# Mutating a minibinder against a putative glutamate racemase

The target is a putative glutamate racemase from Vibrio nigripulchritudo.

Target sequence: MKEYDIAFLHTAKIHVDSFTNLTSQMAPDLRQIHRVEPELLSKAVSEGLNHSVVANTEEILRDLASIARITICTCSTLGSIAEQLASREKLDVRRIDRAMADVAVGHQKILVLAALESTLPPTRQLLESSMHTQSSMVDIRYHLIEQAWEDFQSGDMPAYLTKIRNAIVDQQSGYEVIVLAQASMAGATNNLAAQIPVLSSPEIGVKAAVKTLLNL

Starting binder: MSVRPPDGVFMGEMPTRRPGGRHAIVYRAPSEEALARDVEAFARRHGVPFTEEEALREVRRLARRR

The two are predicted to dock like this:
Amino acid sequence: MKEYDIAFLHTAKIHVDSFTNLTSQMAPDLRQIHRVEPELLSKAVSEGLNHSVVANTEEILRDLASIARITICTCSTLGSIAEQLASREKLDVRRIDRAMADVAVGHQKILVLAALESTLPPTRQLLESSMHTQSSMVDIRYHLIEQAWEDFQSGDMPAYLTKIRNAIVDQQSGYEVIVLAQASMAGATNNLAAQIPVLSSPEIGVKAAVKTLLNL
Amino acid sequence: MSVRPPDGVFMGEMPTRRPGGRHAIVYRAPSEEALARDVEAFARRHGVPFTEEEALREVRRLARRR
Repeated sequence: MKEYDIAFLHTAKIHVDSFTNLTSQMAPDLRQIHRVEPELLSKAVSEGLNHSVVANTEEILRDLASIARITICTCSTLGSIAEQLASREKLDVRRIDRAMADVAVGHQKILVLAALESTLPPTRQLLESSMHTQSSMVDIRYHLIEQAWEDFQSGDMPAYLTKIRNAIVDQQSGYEVIVLAQASMAGATNNLAAQIPVLSSPEIGVKAAVKTLLNL
Repeated sequence: MSVRPPDGVFMGEMPTRRPGGRHAIVYRAPSEEALARDVEAFARRHGVPFTEEEALREVRRLARRR
């Protein structure tokens, strides 16, 4: 019997409270462990997903998987590392955004919004693999929201989320669904008057993990 | 029906050995002291200097914040 039910690897401290609250609301009896490693993201941004970044990320995910039944990588930039490790070593290690991607590719025309450029290649790979698995043909467009990431890094969440909401309203025309590429963006959907569905990763990704943990 | 109140959900945090790294554990426990003991045990297993007294202070601080 593993000591924890669910583990999270985060690259920002703000995710501890948000994923704690989300998980506890769905399943208050689960034992949670959160690990925050900001350096992984800063090195991925400055150096790319080189051997050192991959090896350090895998070591941490392996450690978490040894003590938790399910481990979730919540950083979209590192998500491909998590899935490749899971497949190679047969671990229940997940990326937070897979469940969102599987829903998204059920639509014909998708707009992906991101705030951080380093998340675009992993998100493209994520959506393309969901398309392949489902044998779907989807028109996907990507938009980087200028200057938003600086607001997030400075801790100005209201400014961050406002820029995301504005991008949703300004860009939604002609698409069937918007995908928010980063878990940090999820709050932008609160009280949003969007005319098309806007998908984010945390709720659907945690729900899928909780469903597995409770045998539902 | 219940003579004993239900367990509360508590959070305990501790640093890791990496720059800016942290652990947080969250679960239903009989008391803040029970969770603090688990945080100290986790820190000891991972070679992080973090006492039970320090852990209890953090558990109590986080409970008031929440």

Every structure and binding outcome here comes from computation rather than measurement.

1. True or false: P5L and E40A, at binder loop and helix positions with no steady hold on the target, change binding very little? False: predicted binding deteriorates sharply, and the variant cannot be placed reliably. The contacts do not explain why. The starting design remains the template, the best design so far and the one that receives the next mutations.

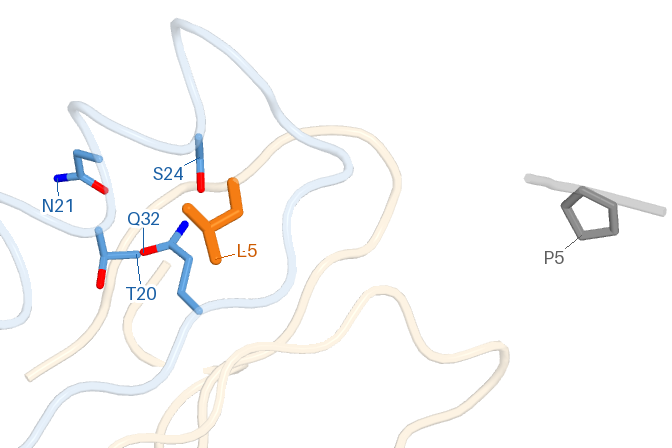
P5L overlaid on the template's pose near target Thr20, Asn21 and Ser24, with the old side chain gray, the new one orange and target residues blue. In every panel, a dashed line is a polar contact in that particular model; the description keeps to bonds found in a majority of the models.

2. How does pairing P5L with G21V affect the binder, whose Pro5 has no steady partner and whose Gly21 only grazes target Val36, Glu37 and Pro38? It is predicted to outperform the template by far, and becomes the new template. Val21 rests against target Glu37, while Leu5 brushes Thr20 and Ser24. Binder Arg18 also switches its salt bridge from target Glu59 to Glu37. Valine may add surface and steady the binder's second strand, though neither mutation is tested alone.

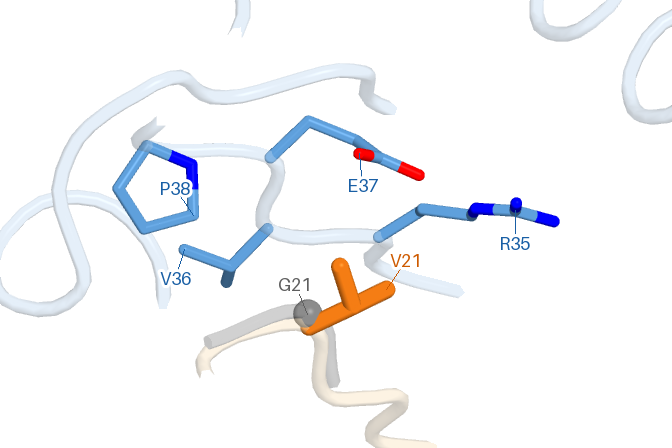
G21V beside target Arg35, Val36, Glu37 and Pro38.

3. Should I worry that V21H and Y27L might wreck binding, given that Val21 touches target Glu37 and Tyr27 lies against target Tyr4 and Arg31? Yes, binding is predicted to worsen greatly, and no dependable pose emerges. Histidine may suit the strand less well than valine, or leucine may fit poorly beside Arg31, but the effects cannot be separated.

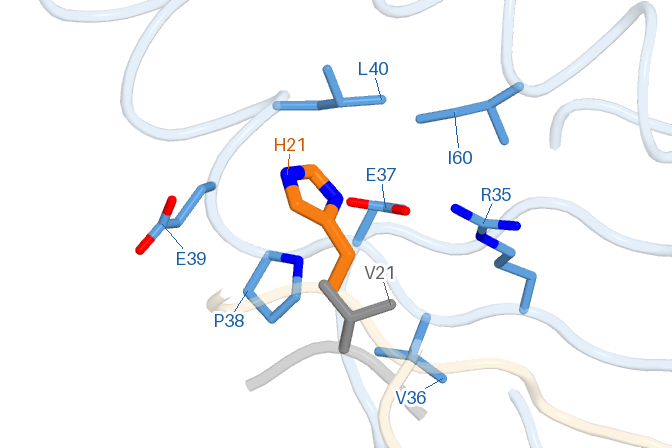
V21H overlaid on the template's pose near target Arg35, Val36 and Glu37.

4. Binder Val3 touches target Asp17, His23 meets Ile33 and Arg35, and Tyr27 meets Tyr4 and Arg31. Is it true that V3R, H23W and Y27Q make little difference? No, predicted binding improves, and all three pass into the template. Trp23 keeps histidine's partners and also reaches target Leu64, Gln27 retains Arg31, and Arg3 only skims Asn21. The larger ring plausibly covers the hydrophobic patch better, although the gain belongs to the three together.

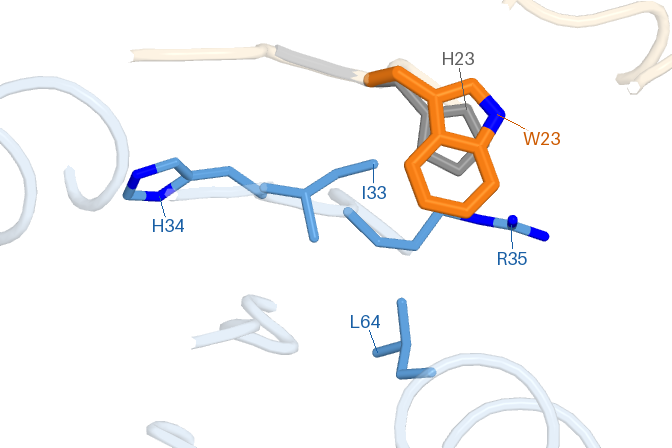
H23W beside target Ile33, His34, Arg35 and Leu64.

5. What do M1A, G20Y and W23H do, when Met1 has no lasting contact, Gly20 grazes target Val36 and Pro38, and Trp23 covers Ile33, Arg35 and Leu64? The variant is expected to fall far short of the template and has no trustworthy placement. Losing tryptophan may contribute, but earlier templates dock with His23, so a bulky tyrosine in place of a flexible loop glycine is also suspect.

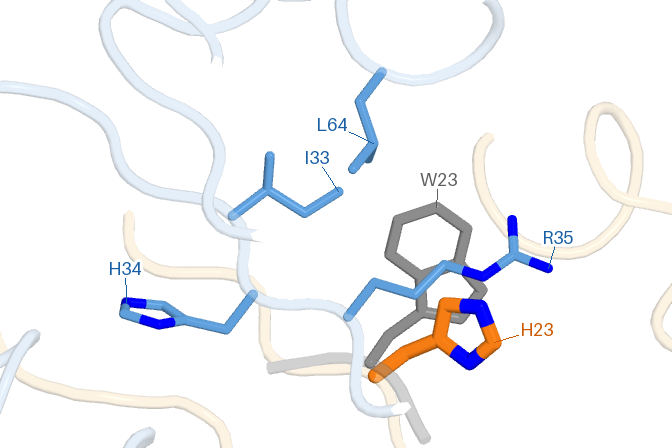
W23H beside target Ile33, Arg35 and Leu64.

6. Binder Val21 leans on target Arg35 and Glu37, while Ala24 touches His34 and shares a backbone hydrogen bond with it. Are V21G and A24Y cause for concern? No, they seem to leave predicted binding about where it was, and the template stays. Tyr24 keeps the backbone bond and adds target Val16 and Val36, while Gly21 makes only glancing contact. The ring's extra packing may offset the missing valine, or both changes may matter little.

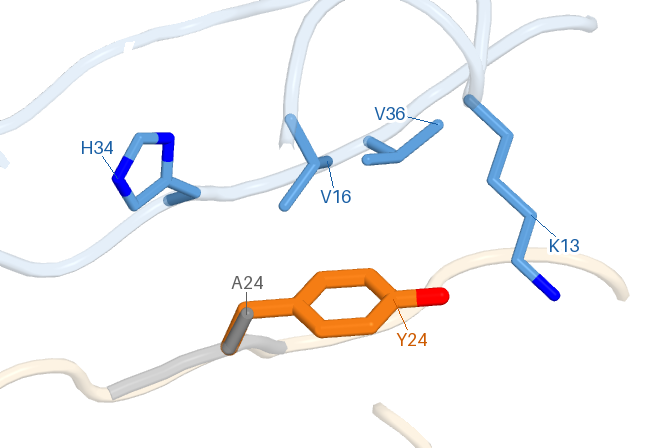
A24Y among target Lys13, Val16, His34 and Val36.

7. True or false: binding hardly moves with V21G, which removes the side chain on target Arg35 and Glu37, and A29P, at a loop position without a steady partner? False: modelled binding drops steeply, leaving no convincing pose. Gly21 is tolerated alongside Tyr24, so either that support is missed or proline distorts the loop after the binder's second strand.

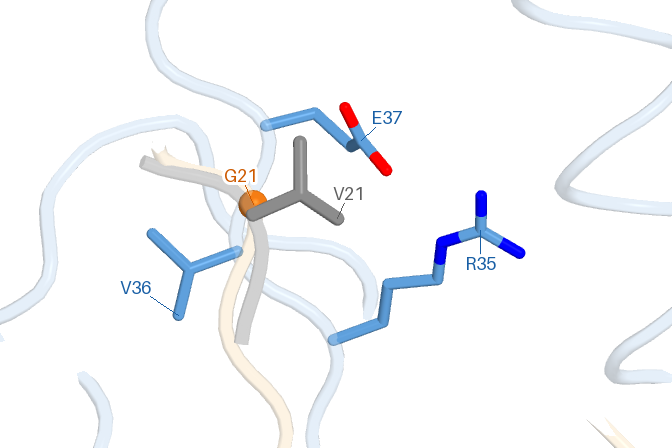
V21G beside target Arg35, Val36 and Glu37.

8. How does the binder fare with M11T and I25Y, where Met11 lies on target Val16 and Thr20, and Ile25 on Tyr4 and Ile33? It is predicted to underperform the template. Thr11 hardly reaches target Thr20, and Tyr25 keeps Tyr4 but loses Ile33. Each gives up a hydrophobic partner, suggesting that threonine is too short, tyrosine is poorly shaped for its site, or both.

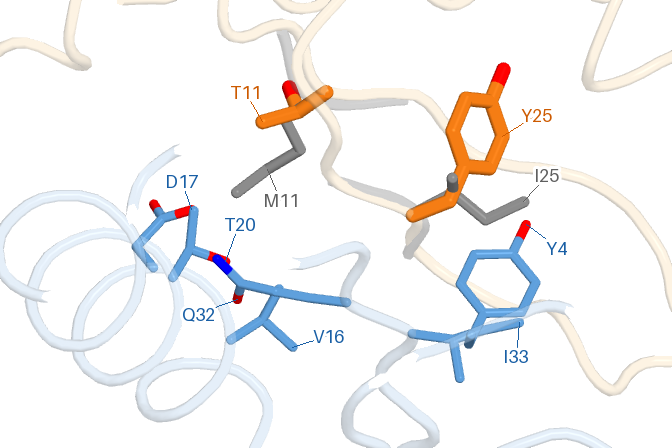
I25Y and M11T with target Tyr4, Val16, Thr20 and Ile33.

9. Binder Arg18 forms a salt bridge with target Glu37, and Val26 touches Thr20 and Gln32, bonding to the latter's backbone. Could R18H and V26W ruin binding? Yes, it is predicted to be far weaker, and the binder sits differently. His18 now meets target Thr20 and hydrogen-bonds to Asn21, while Trp26 lies against Arg35 and Glu37 and pairs with the Val36 backbone. Tryptophan may be too large for the original site, and the lost salt bridge may add to the cost.

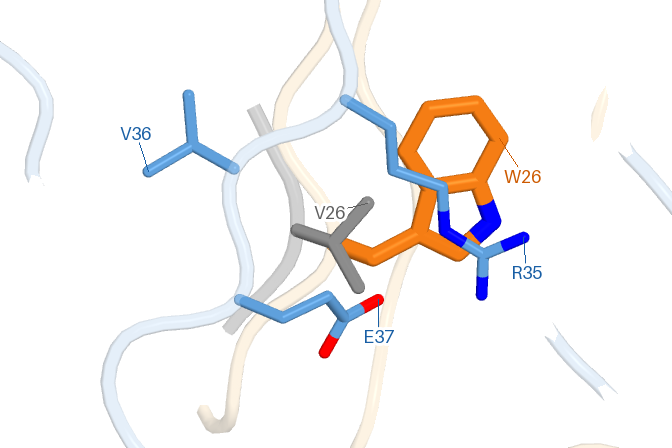
V26W near target Arg35, Val36 and Glu37, with the template overlaid on the variant's pose.

10. Binder Val9 touches target Pro28, Arg22 lies against Lys13 and pairs with the Val36 backbone, and Ile25 contacts Tyr4 and Ile33. Is it true that V9A, R22L and I25W scarcely alter binding? No, computed binding deteriorates badly, with no reliable pose. Removing the like-charge pairing with target Lys13 might sound helpful, but any benefit could be outweighed by lost packing at binder position 9 or crowding at 25.

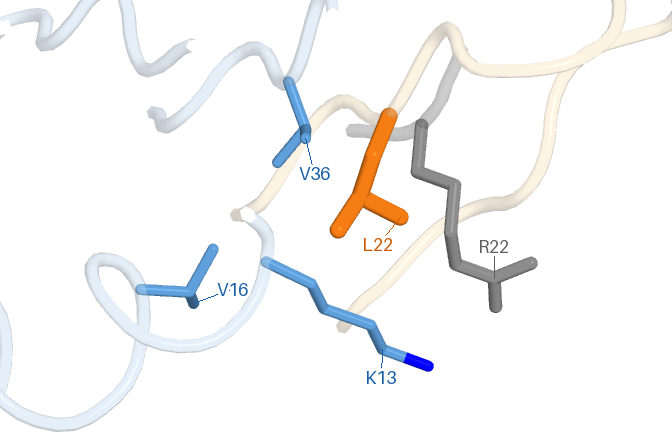
R22L overlaid on the template's pose near target Lys13, Val16 and Val36.

11. What is the effect of V9R, V21P and S31D, given that Val9 meets target Pro28, Val21 meets Arg35 and Glu37, and Ser31 has no consistent partner? The variant is predicted to trail the template by a wide margin, and its placement is uncertain. Proline lacks a backbone amide hydrogen and often disrupts strands, while arginine brings charge and bulk to a small nonpolar contact. Either could be responsible.

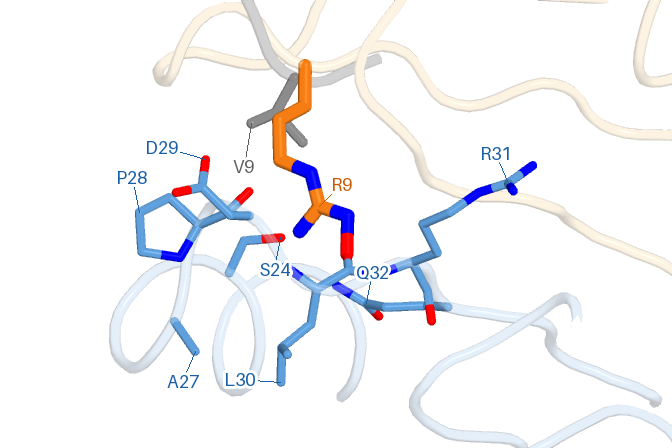
V9R near target Ser24, Pro28 and Asp29.

12. Should I be nervous about M11F, V21S and A24Y, which replace the side chains on target Val16 and Thr20, on Arg35 and Glu37, and on His34, respectively? Yes, binding is expected to weaken. Ser21 hydrogen-bonds to target Arg35 and Glu37, and Tyr24 again spans Val16, His34 and Val36, but Phe11 keeps only Val16. Since Tyr24 is tolerated in variant 6, the likelier causes are serine or a rigid ring that misses the Thr20 contact made by flexible methionine.

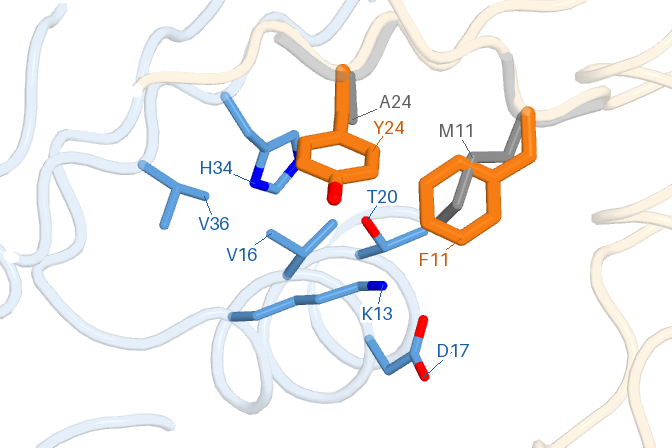
A24Y and M11F with target Val16, Thr20, His34 and Val36.

13. Binder Arg18 and Arg45 form salt bridges with target Glu37 and Glu3, and Ala24 sits against His34. True or false: R18A, A24L and R45M leave binding much the same? False: predicted binding declines. Ala18 loses steady contact and Met45 merely rests on target Glu3. Leu24 keeps its backbone bond and reaches target Val16, which binder Met11 no longer touches. The lost salt bridges are a plausible cause, though leucine may also be displacing methionine.

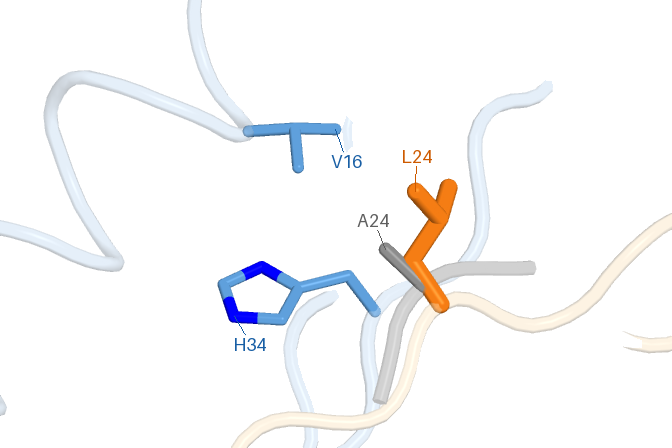
A24L beside target Val16 and His34.

14. Binder Arg3 brushes target Asn21, Gly20 skims Val36 and Pro38, and Arg66 makes a salt bridge to Asp17 and a hydrogen bond to Asn21. How does a variant with R3M, G20S and R66W compare? It is predicted to do far worse than the template and finds no credible pose. Tryptophan cannot replace arginine's charge pairing, which may explain part of the loss, and serine may restrict the glycine loop.

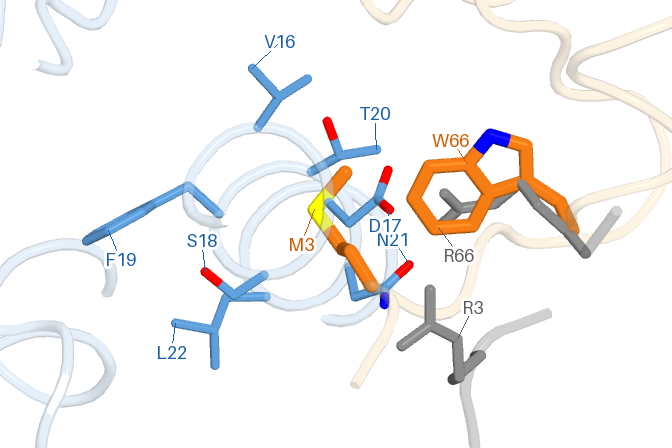
R3M and R66W overlaid on the template's pose near target Asp17, Thr20 and Asn21.

15. Need I worry about R22S, W23S and R66T, when Arg22 meets target Lys13 and Val36, Trp23 covers Ile33, Arg35 and Leu64, and Arg66 holds Asp17 and Asn21? Yes, binding is predicted to worsen severely, and the complex cannot be modelled with confidence. These short polar side chains probably surrender both packing and a salt bridge, though each one's share is unknown.

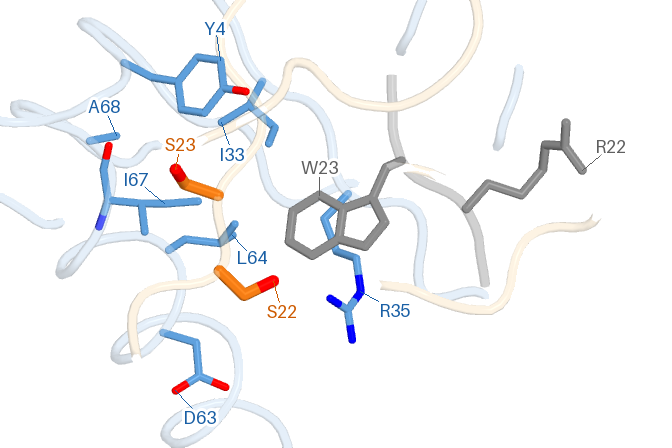
W23S and R22S overlaid on the template's pose near target Ile33, Arg35, Leu64 and Ile67.

The best design overall is variant 4, which carries V3R, P5L, G21V, H23W and Y27Q. Its interface is modelled with confidence, and it is predicted to bind far better than the start.

Final sequence: MSRRLPDGVFMGEMPTRRPGVRWAIVQRAPSEEALARDVEAFARRHGVPFTEEEALREVRRLARRR

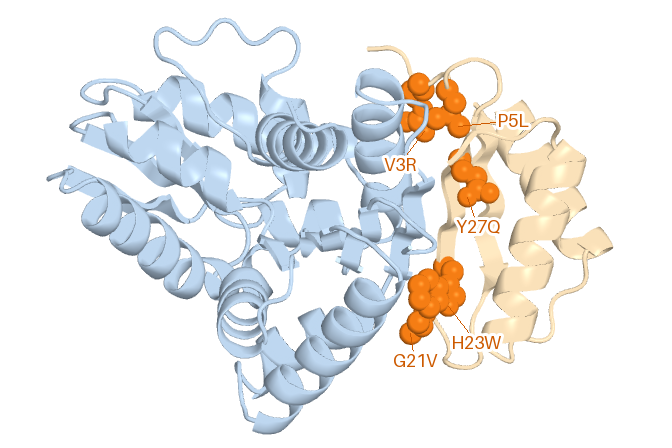
The whole final complex, with the target pale blue, the binder pale orange and side chains that differ from the start as orange spheres.

The predictions favor a binder that lays a strand along the target's own, with binder Arg22, Ala24 and Val26 bonding to the backbones of target Val36, His34 and Gln32. Around that strand they favor well-fitted hydrophobic side chains. Binder Trp23, Ile25 and Phe42 cover the target patch of Tyr4, Ile33 and Leu64, flexible Met11 spans Val16 and Thr20, and compact valines suit binder positions 9, 21 and 26. Position 24 has room for tyrosine, with no demonstrated gain.

At the edges, the preferred design sets arginines against the target's acids: binder Arg18 with Glu37, Arg28 with Asp29, Arg45 with Glu3, and Arg65 and Arg66 with Asp17. Because the mutations come in groups, the cautions are inferences. The predictions lean against removing those salt bridges, putting large aromatics at binder positions 25 or 26, shrinking Trp23, replacing Met11 or Gly20, and introducing proline in or beside the pairing strand.